Nanobody variants against Coenzyme PQQ synthesis D

A glycine, the one amino acid without a side chain, sits among hydrophobic helical residues on Coenzyme PQQ synthesis D from Thermoanaerobacterium. With an adjacent strand, those helices form the site examined here. The structures are computed, and every change in binding is a prediction, with no measurement behind it.

Target sequence, possibly one domain of the protein: MRYKKNNYVFIRKENDEEYLLYNSKKNETLLMNDIGYIIFEFAIKYENLDDIIYNVCKFTGDDIDSAKYTIKNFIDELIDKEIIIKVEKYE

Starting nanobody sequence: EVQLVESGGGLVQTGDSLRLSCAASGSISRKVSEAWFRQAPGKQRELVARVYSDFLWEYADFAKVRFTISRDTAKQTVYLQMSSLRPEDTAVYYCAVDVDKKTYWGQGTQVTVSS

The predicted pose of the binder on its target:
Amino acid sequence: MRYKKNNYVFIRKENDEEYLLYNSKKNETLLMNDIGYIIFEFAIKYENLDDIIYNVCKFTGDDIDSAKYTIKNFIDELIDKEIIIKVEKYE
Amino acid sequence: EVQLVESGGGLVQTGDSLRLSCAASGSISRKVSEAWFRQAPGKQRELVARVYSDFLWEYADFAKVRFTISRDTAKQTVYLQMSSLRPEDTAVYYCAVDVDKKTYWGQGTQVTVSS
Repeated sequence: MRYKKNNYVFIRKENDEEYLLYNSKKNETLLMNDIGYIIFEFAIKYENLDDIIYNVCKFTGDDIDSAKYTIKNFIDELIDKEIIIKVEKYE
Repeated sequence: EVQLVESGGGLVQTGDSLRLSCAASGSISRKVSEAWFRQAPGKQRELVARVYSDFLWEYADFAKVRFTISRDTAKQTVYLQMSSLRPEDTAVYYCAVDVDKKTYWGQGTQVTVSS
């Protein structure tokens, strides 16, 4: 698995379309929509970016070429906000 | 370089709604966040709402129920929909855009809410 959830981040579904994220280390509260949650879940599930993008688009019905930049940018945002952490493999 | 133009401010009455717009020009790269701030006389500038992506955002506690941030990517415009306005919402509202760890600010738009 290429990414994992930051153990200091707690996620709670607030309603049908919104998730609350609390980073206890940064004392930071954010809101995420249902599509963002799908990208997050697939980012920690699949082993590489291509698989993450493919499966998100398969789930949403979006065209890969149209959505891949948006998905990649959001994964980068999840890393920047410390919601997910990159798992380094031994080389 | 990014230039920001706010519009939609004005004088309204308690309970009214108002939609602020912020049009951005110039090149906008990845990892852009867009925000609304406000500053009332004698107070520090404070966050109202910020959108980090189409999927991730935050609101100040006072804005959580009554205000909505949104954006129109095709127009490079960010909006703040304000409802149930109160006199304490009276302030200059500023649009801000973070690009490459630099923050660009608009000139601000005055919102005045009378009782």

Residues are numbered sequentially along each chain, not by an antibody scheme. In the starting model, nanobody CDR2 lies against the target strand running from Glu28 to Asn33 and the helices carrying Gly36 and Phe74. Each variant is made from the best design so far, the incumbent, and compared with it.

The mutation L56Q replaces a CDR2 leucine that packs against target Leu30, Met32, Phe74 and Ile83. The result is a large predicted loss, with no reliable binding pose. Glutamine probably brings a polar amide into a hydrophobic patch that offers little to replace its hydrogen bonds with water.

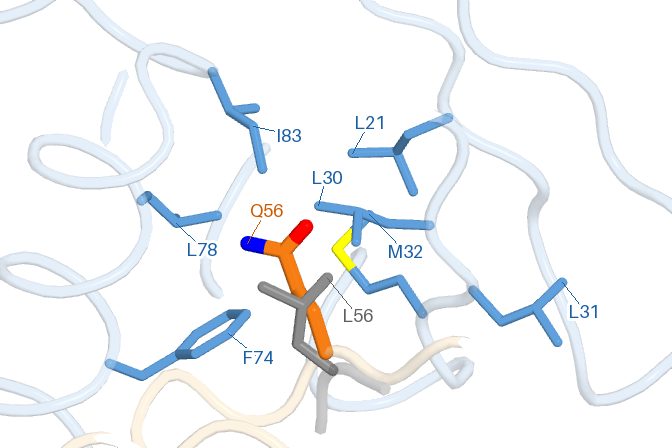
L56Q is overlaid on the incumbent's pose near target Leu30, Met32, Phe74 and Ile83, with the old side chain gray, the new one orange and target residues blue. Only one of the repeated predictions is pictured each time, with dashes for its possible hydrogen bonds; the text goes by what most predictions agree on, which may be fewer bonds.

W57T alters a CDR2 tryptophan that rests on target Glu18, Leu31, Met32 and Asn33 and makes a main-chain hydrogen bond with Leu31. This variant is a poorer predicted binder. Thr57 keeps the hydrogen bond but loses the packing, and the pose shifts, separating nanobody Tyr52 from target Glu77 and nanobody Leu56 from target Phe74 and Ile83. The broad indole ring seems to help seat the whole loop.

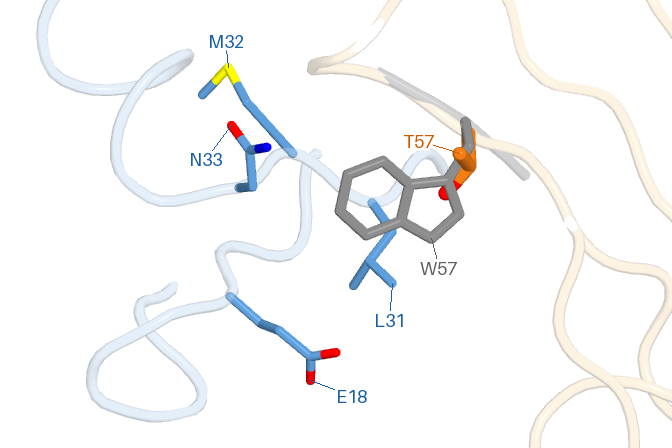
W57T is shown with target Glu18, Leu31, Met32 and Asn33.

Combining L56N with W57T changes both the leucine on the target's hydrophobic patch and the tryptophan along its strand. A large predicted loss follows, and the complex cannot be modelled with confidence. Since W57T alone costs less, the short, polar asparagine probably adds to the damage.

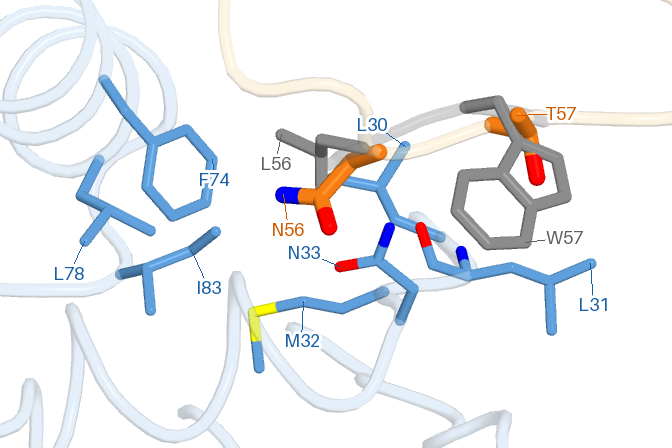
L56N and W57T are overlaid on the incumbent's pose beside target Leu30, Leu31, Met32, Asn33 and Phe74.

The next variant pairs R30N with F55W. Nanobody Arg30, in CDR1, contacts target Tyr69 and Asn73. Nanobody Phe55, in CDR2, packs against target Asn33, Ile35, Gly36, Ile39, Thr70 and Phe74, and its main chain bonds to that of Asn33. The pair gives a much poorer predicted binder with an uncertain pose. Tryptophan may be too large for the space over target Gly36, but this variant cannot separate the two mutations.

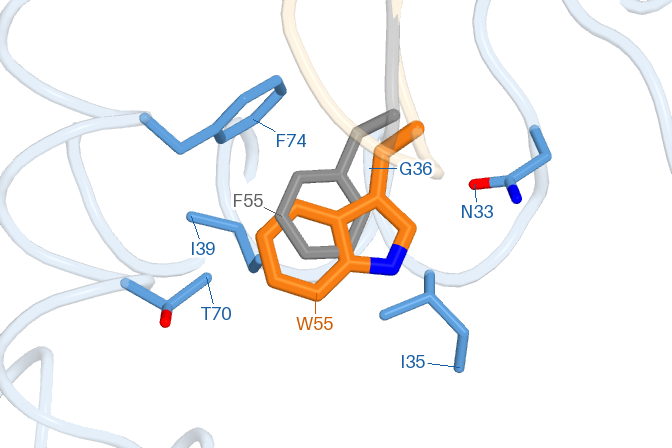
F55W is shown among target Asn33, Ile35, Gly36, Ile39, Thr70 and Phe74.

W57A puts a methyl group in place of the indole that covers target Glu18 and Leu31 through Asn33. The predicted loss is large, and no dependable pose emerges. Alanine could still form the main-chain bond, so the missing side-chain surface is the likely cause.

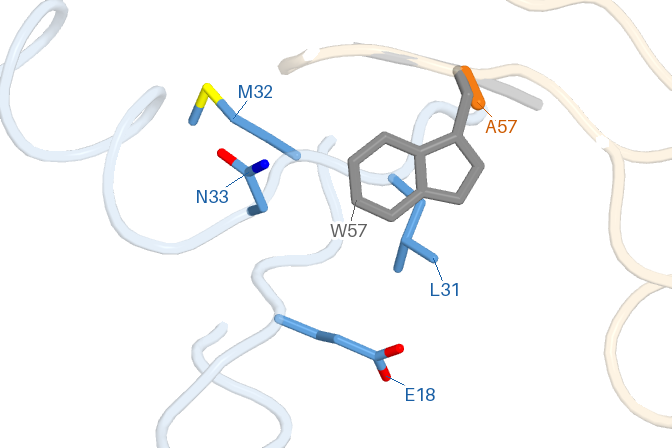
W57A is shown beside target Glu18, Leu31, Met32 and Asn33.

R30D and F55P together replace the arginine on target Tyr69 and Asn73 and the phenylalanine over target Gly36. This variant is a far poorer predicted binder, and its placement is unresolved. Proline lacks both an aromatic ring and a backbone NH, which could disrupt the packing and the pairing with target Asn33, although the charge reversal may also contribute.

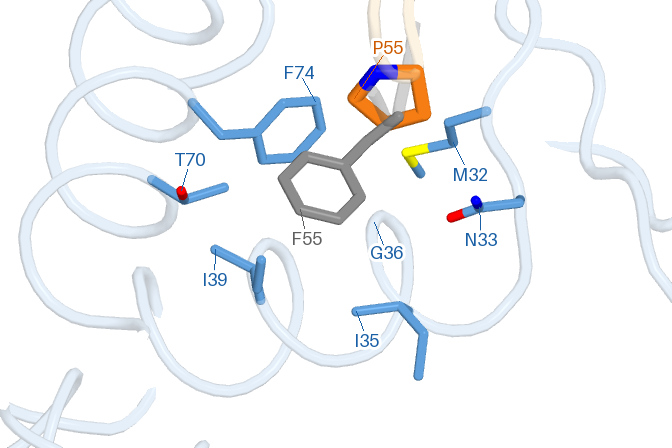
F55P is shown near target Asn33, Ile35, Gly36, Ile39 and Phe74.

Y52D with W57L exchanges two CDR2 aromatics: the tyrosine against target Leu30, Glu77 and Lys81, and the tryptophan on the target strand. The outcome is a large predicted loss without a trustworthy pose. Aspartate could be repelled by target Glu77, and leucine covers less surface than tryptophan, but their shares of the loss are unknown.

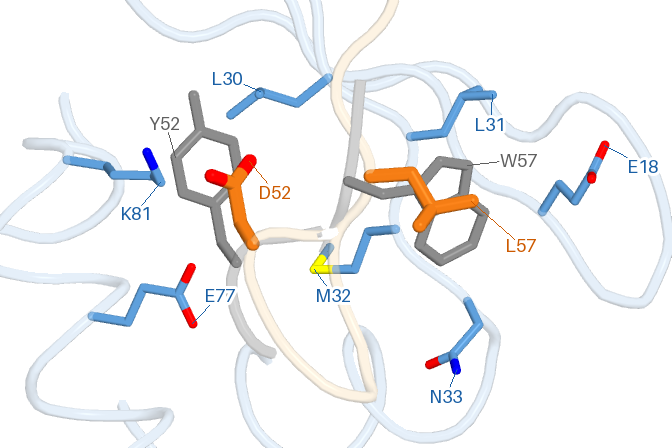
Y52D and W57L are shown with target Glu18, Leu30, Leu31, Glu77 and Lys81.

Y52N changes only the tyrosine that meets target Leu30, Glu77 and Lys81. It brings a predicted loss. Asn52 makes only glancing contact with those residues, which suggests that this position needs more reach, or a ring, to engage them.

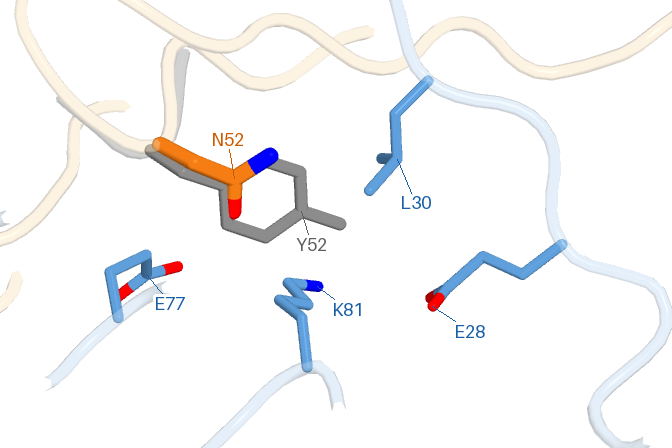
Y52N is shown with target Glu28, Leu30, Glu77 and Lys81.

In F55H, an imidazole replaces the phenyl ring enclosed by target Ile35, Gly36, Ile39, Thr70 and Phe74. The variant is a much poorer predicted binder and has no well-defined pose. Histidine is also flat and aromatic, but it is smaller and its polar nitrogens probably suit this largely nonpolar pocket badly.

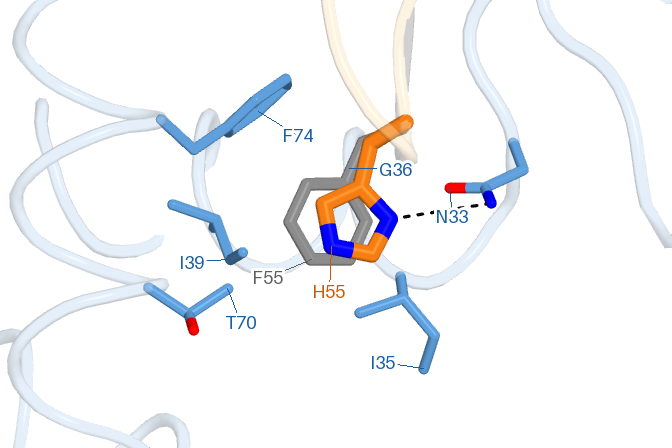
F55H is shown among target Asn33, Ile35, Gly36, Ile39, Thr70 and Phe74.

F55R substitutes arginine for the same phenylalanine in the pocket over target Gly36. The predicted loss is large, and the pose is unreliable. None of the target residues that the phenylalanine touches is acidic, so a positive charge there would probably lose water without gaining a partner.

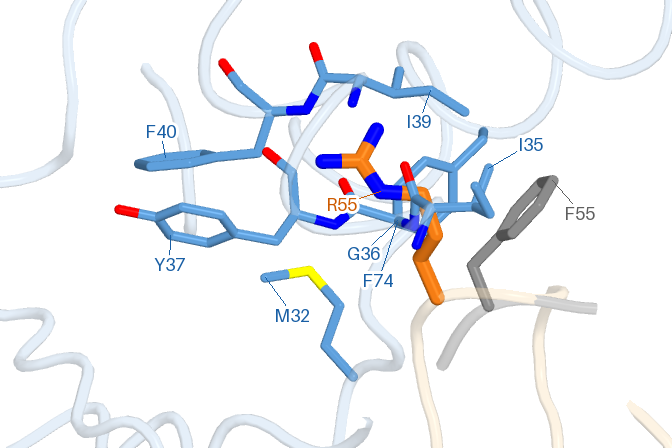
F55R is overlaid on the incumbent's pose near target Met32, Ile35, Gly36, Ile39 and Phe74.

Another variant joins F55H to E58Q. Besides changing the pocket phenylalanine, it neutralizes a CDR2 glutamate that touches target Leu30 and lies near the like charge of target Glu28. A large predicted loss results, with no credible pose. Any relief of repulsion fails to offset the histidine, and the effect of E58Q alone remains unknown.

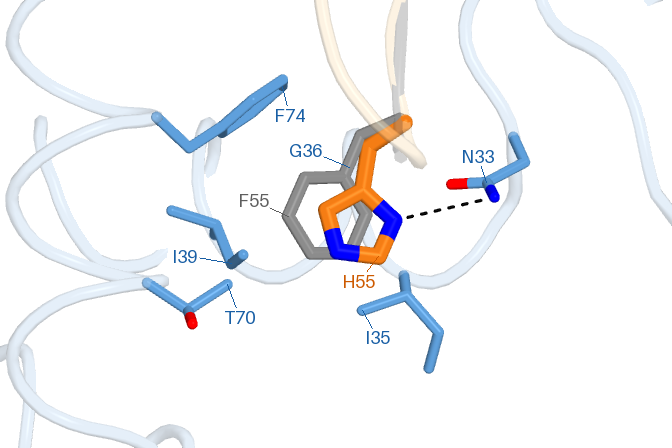
F55H from the double mutant is shown with target Asn33, Ile35, Gly36, Ile39 and Phe74.

F55W by itself enlarges the ring that sits between target Ile35, Ile39, Thr70 and Phe74. The variant is a poorer predicted binder, though by less than with histidine or arginine, and its pose is also uncertain. Tryptophan stays mostly nonpolar, which may soften the penalty, but the pocket appears better sized for a phenyl ring.

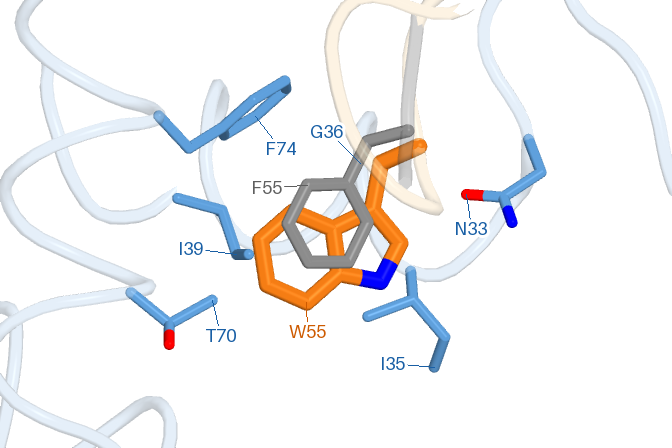
The single mutation F55W is shown among target Asn33, Ile35, Gly36, Ile39, Thr70 and Phe74.

R30G removes the CDR1 side chain that lies on target Tyr69 and Asn73. Predicted binding is essentially unchanged, and the starting design remains the incumbent. Gly30 has no persistent contact with the target, so the arginine's contacts seem to contribute little.

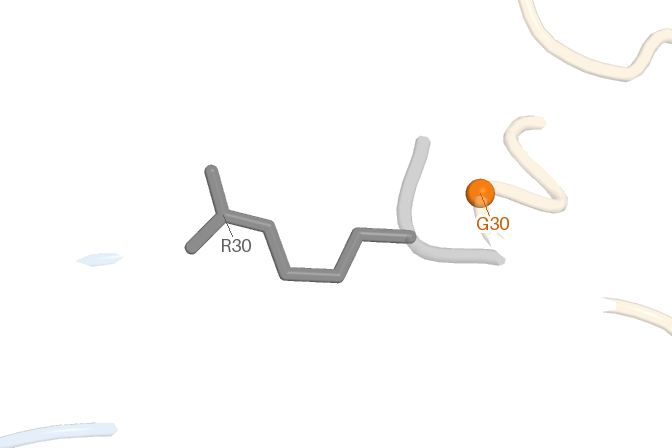
R30G is shown with the old binder overlaid on the new pose and no target residue near enough to draw.

K31L replaces a CDR1 lysine that has no stable contact with the target. It produces a large predicted loss and leaves the pose in doubt. The contacts do not explain this result. Lost attraction to the acidic target or a change in loop shape is possible.

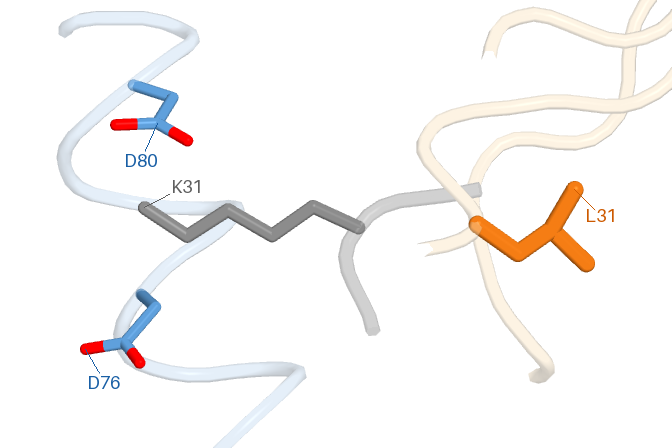
K31L is overlaid on the incumbent's pose near target Asp76 and Asp80.

R30Y and L56R are combined next, changing the arginine on target Tyr69 and Asn73 and the leucine on target Leu30, Met32, Phe74 and Ile83. The variant is a far poorer predicted binder, lacking a settled pose. A charge in the hydrophobic patch is the likelier cause, given the result with L56Q, but neither mutation is tested alone.

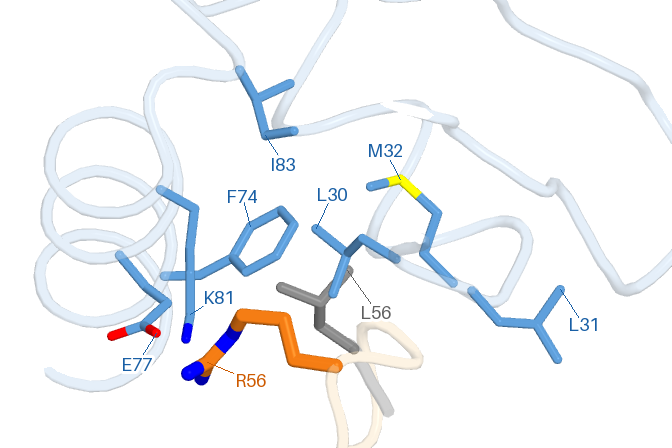
L56R is shown near target Leu30, Met32, Phe74, Glu77, Lys81 and Ile83.

E34M with D54E changes a CDR1 glutamate that has no lasting target contact and a CDR2 aspartate whose hydrogen bond to target Asn33 involves the backbone. The pair gives a predicted gain and becomes the incumbent. Nanobody Met34 likewise stays off the target, and Glu54 keeps the hydrogen bond.

The contact changes lie elsewhere. Nanobody Ser53 gains a hydrogen bond to target Glu77, and nanobody Leu56 now packs on Glu77 while leaving target Phe74. Nanobody Tyr52 loses its contact with that glutamate. A small reseating of CDR2 may account for the gain, which cannot be assigned to either mutation alone.

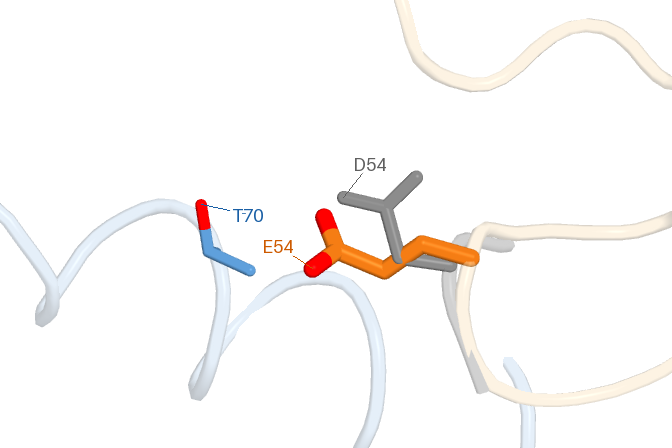
D54E is shown beside target Thr70.

On this new background, L56H and E58R replace the leucine touching target Leu30, Met32, Glu77 and Ile83 and the glutamate near target Glu28 and Leu30. The predicted loss is large, and no convincing pose is found. Arginine could in principle pair with target Glu28, but any such benefit may be outweighed by a polar ring in the hydrophobic patch. The two effects are not separated.

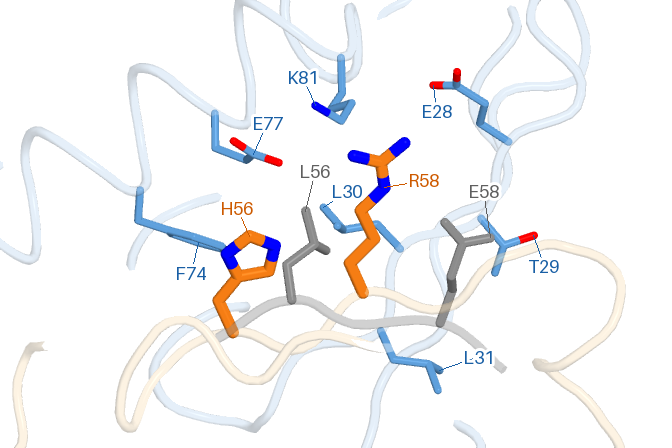
L56H and E58R are shown with target Glu28, Leu30, Phe74, Glu77 and Lys81.

Y52H alters the tyrosine that, in the incumbent, packs on target Leu30 and Lys81. This variant is a better predicted binder and is carried forward. His52 gives up the Leu30 contact but keeps packing on Lys81 and adds a hydrogen bond to it. Nanobody Leu56 regains target Phe74 and meets Lys81, while losing Ile83. Unlike asparagine, histidine apparently offers both a ring to lie against the lysine and a nitrogen placed to accept its hydrogen bond.

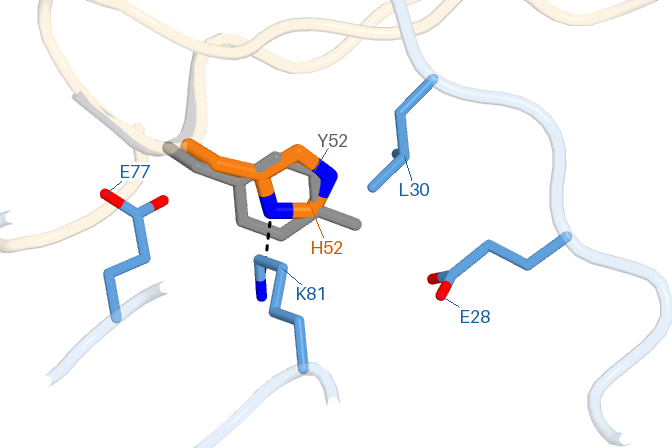
Y52H is shown with target Glu28, Leu30, Glu77 and Lys81.

The best design overall carries E34M, Y52H and D54E. It is a much better predicted binder than the starting nanobody, although its modelled interface is only moderately confident. In that model, the CDR1 contact comes from nanobody Lys31, which rests on target Asn73.

Final nanobody sequence: EVQLVESGGGLVQTGDSLRLSCAASGSISRKVSMAWFRQAPGKQRELVARVHSEFLWEYADFAKVRFTISRDTAKQTVYLQMSSLRPEDTAVYYCAVDVDKKTYWGQGTQVTVSS

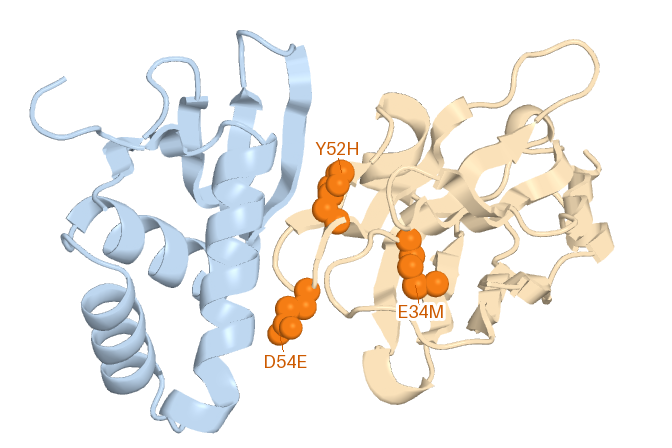
The whole final complex is shown with the target pale blue, the nanobody pale orange and the side chains that differ from the start as orange spheres.

For this target, the predictions favor a CDR2 that pairs its main chain with target Leu31 and Asn33 and presents three hydrophobic side chains in a row. Nanobody position 55 prefers phenylalanine in the pocket over target Gly36, position 56 leucine against target Leu30, Met32 and Phe74, and position 57 a broad tryptophan ring along the target strand. Polar or charged residues at 55 and 56, a larger ring at 55 and smaller side chains at 57 all accompany predicted losses and are best avoided.

At the polar edge of the site, the predictions favor nanobody His52 against target Lys81 and nanobody Ser53 bonded to target Glu77, with the nanobody's Met34 and Glu54 supported only as a pair. The shorter asparagine at 52 is disfavored. Nanobody Arg30 appears dispensable, whereas Lys31 is worth keeping. Nanobody Glu58 remains close to target Glu28, and whether removing that like charge would help is unresolved, because it is only changed alongside a hydrophobic anchor.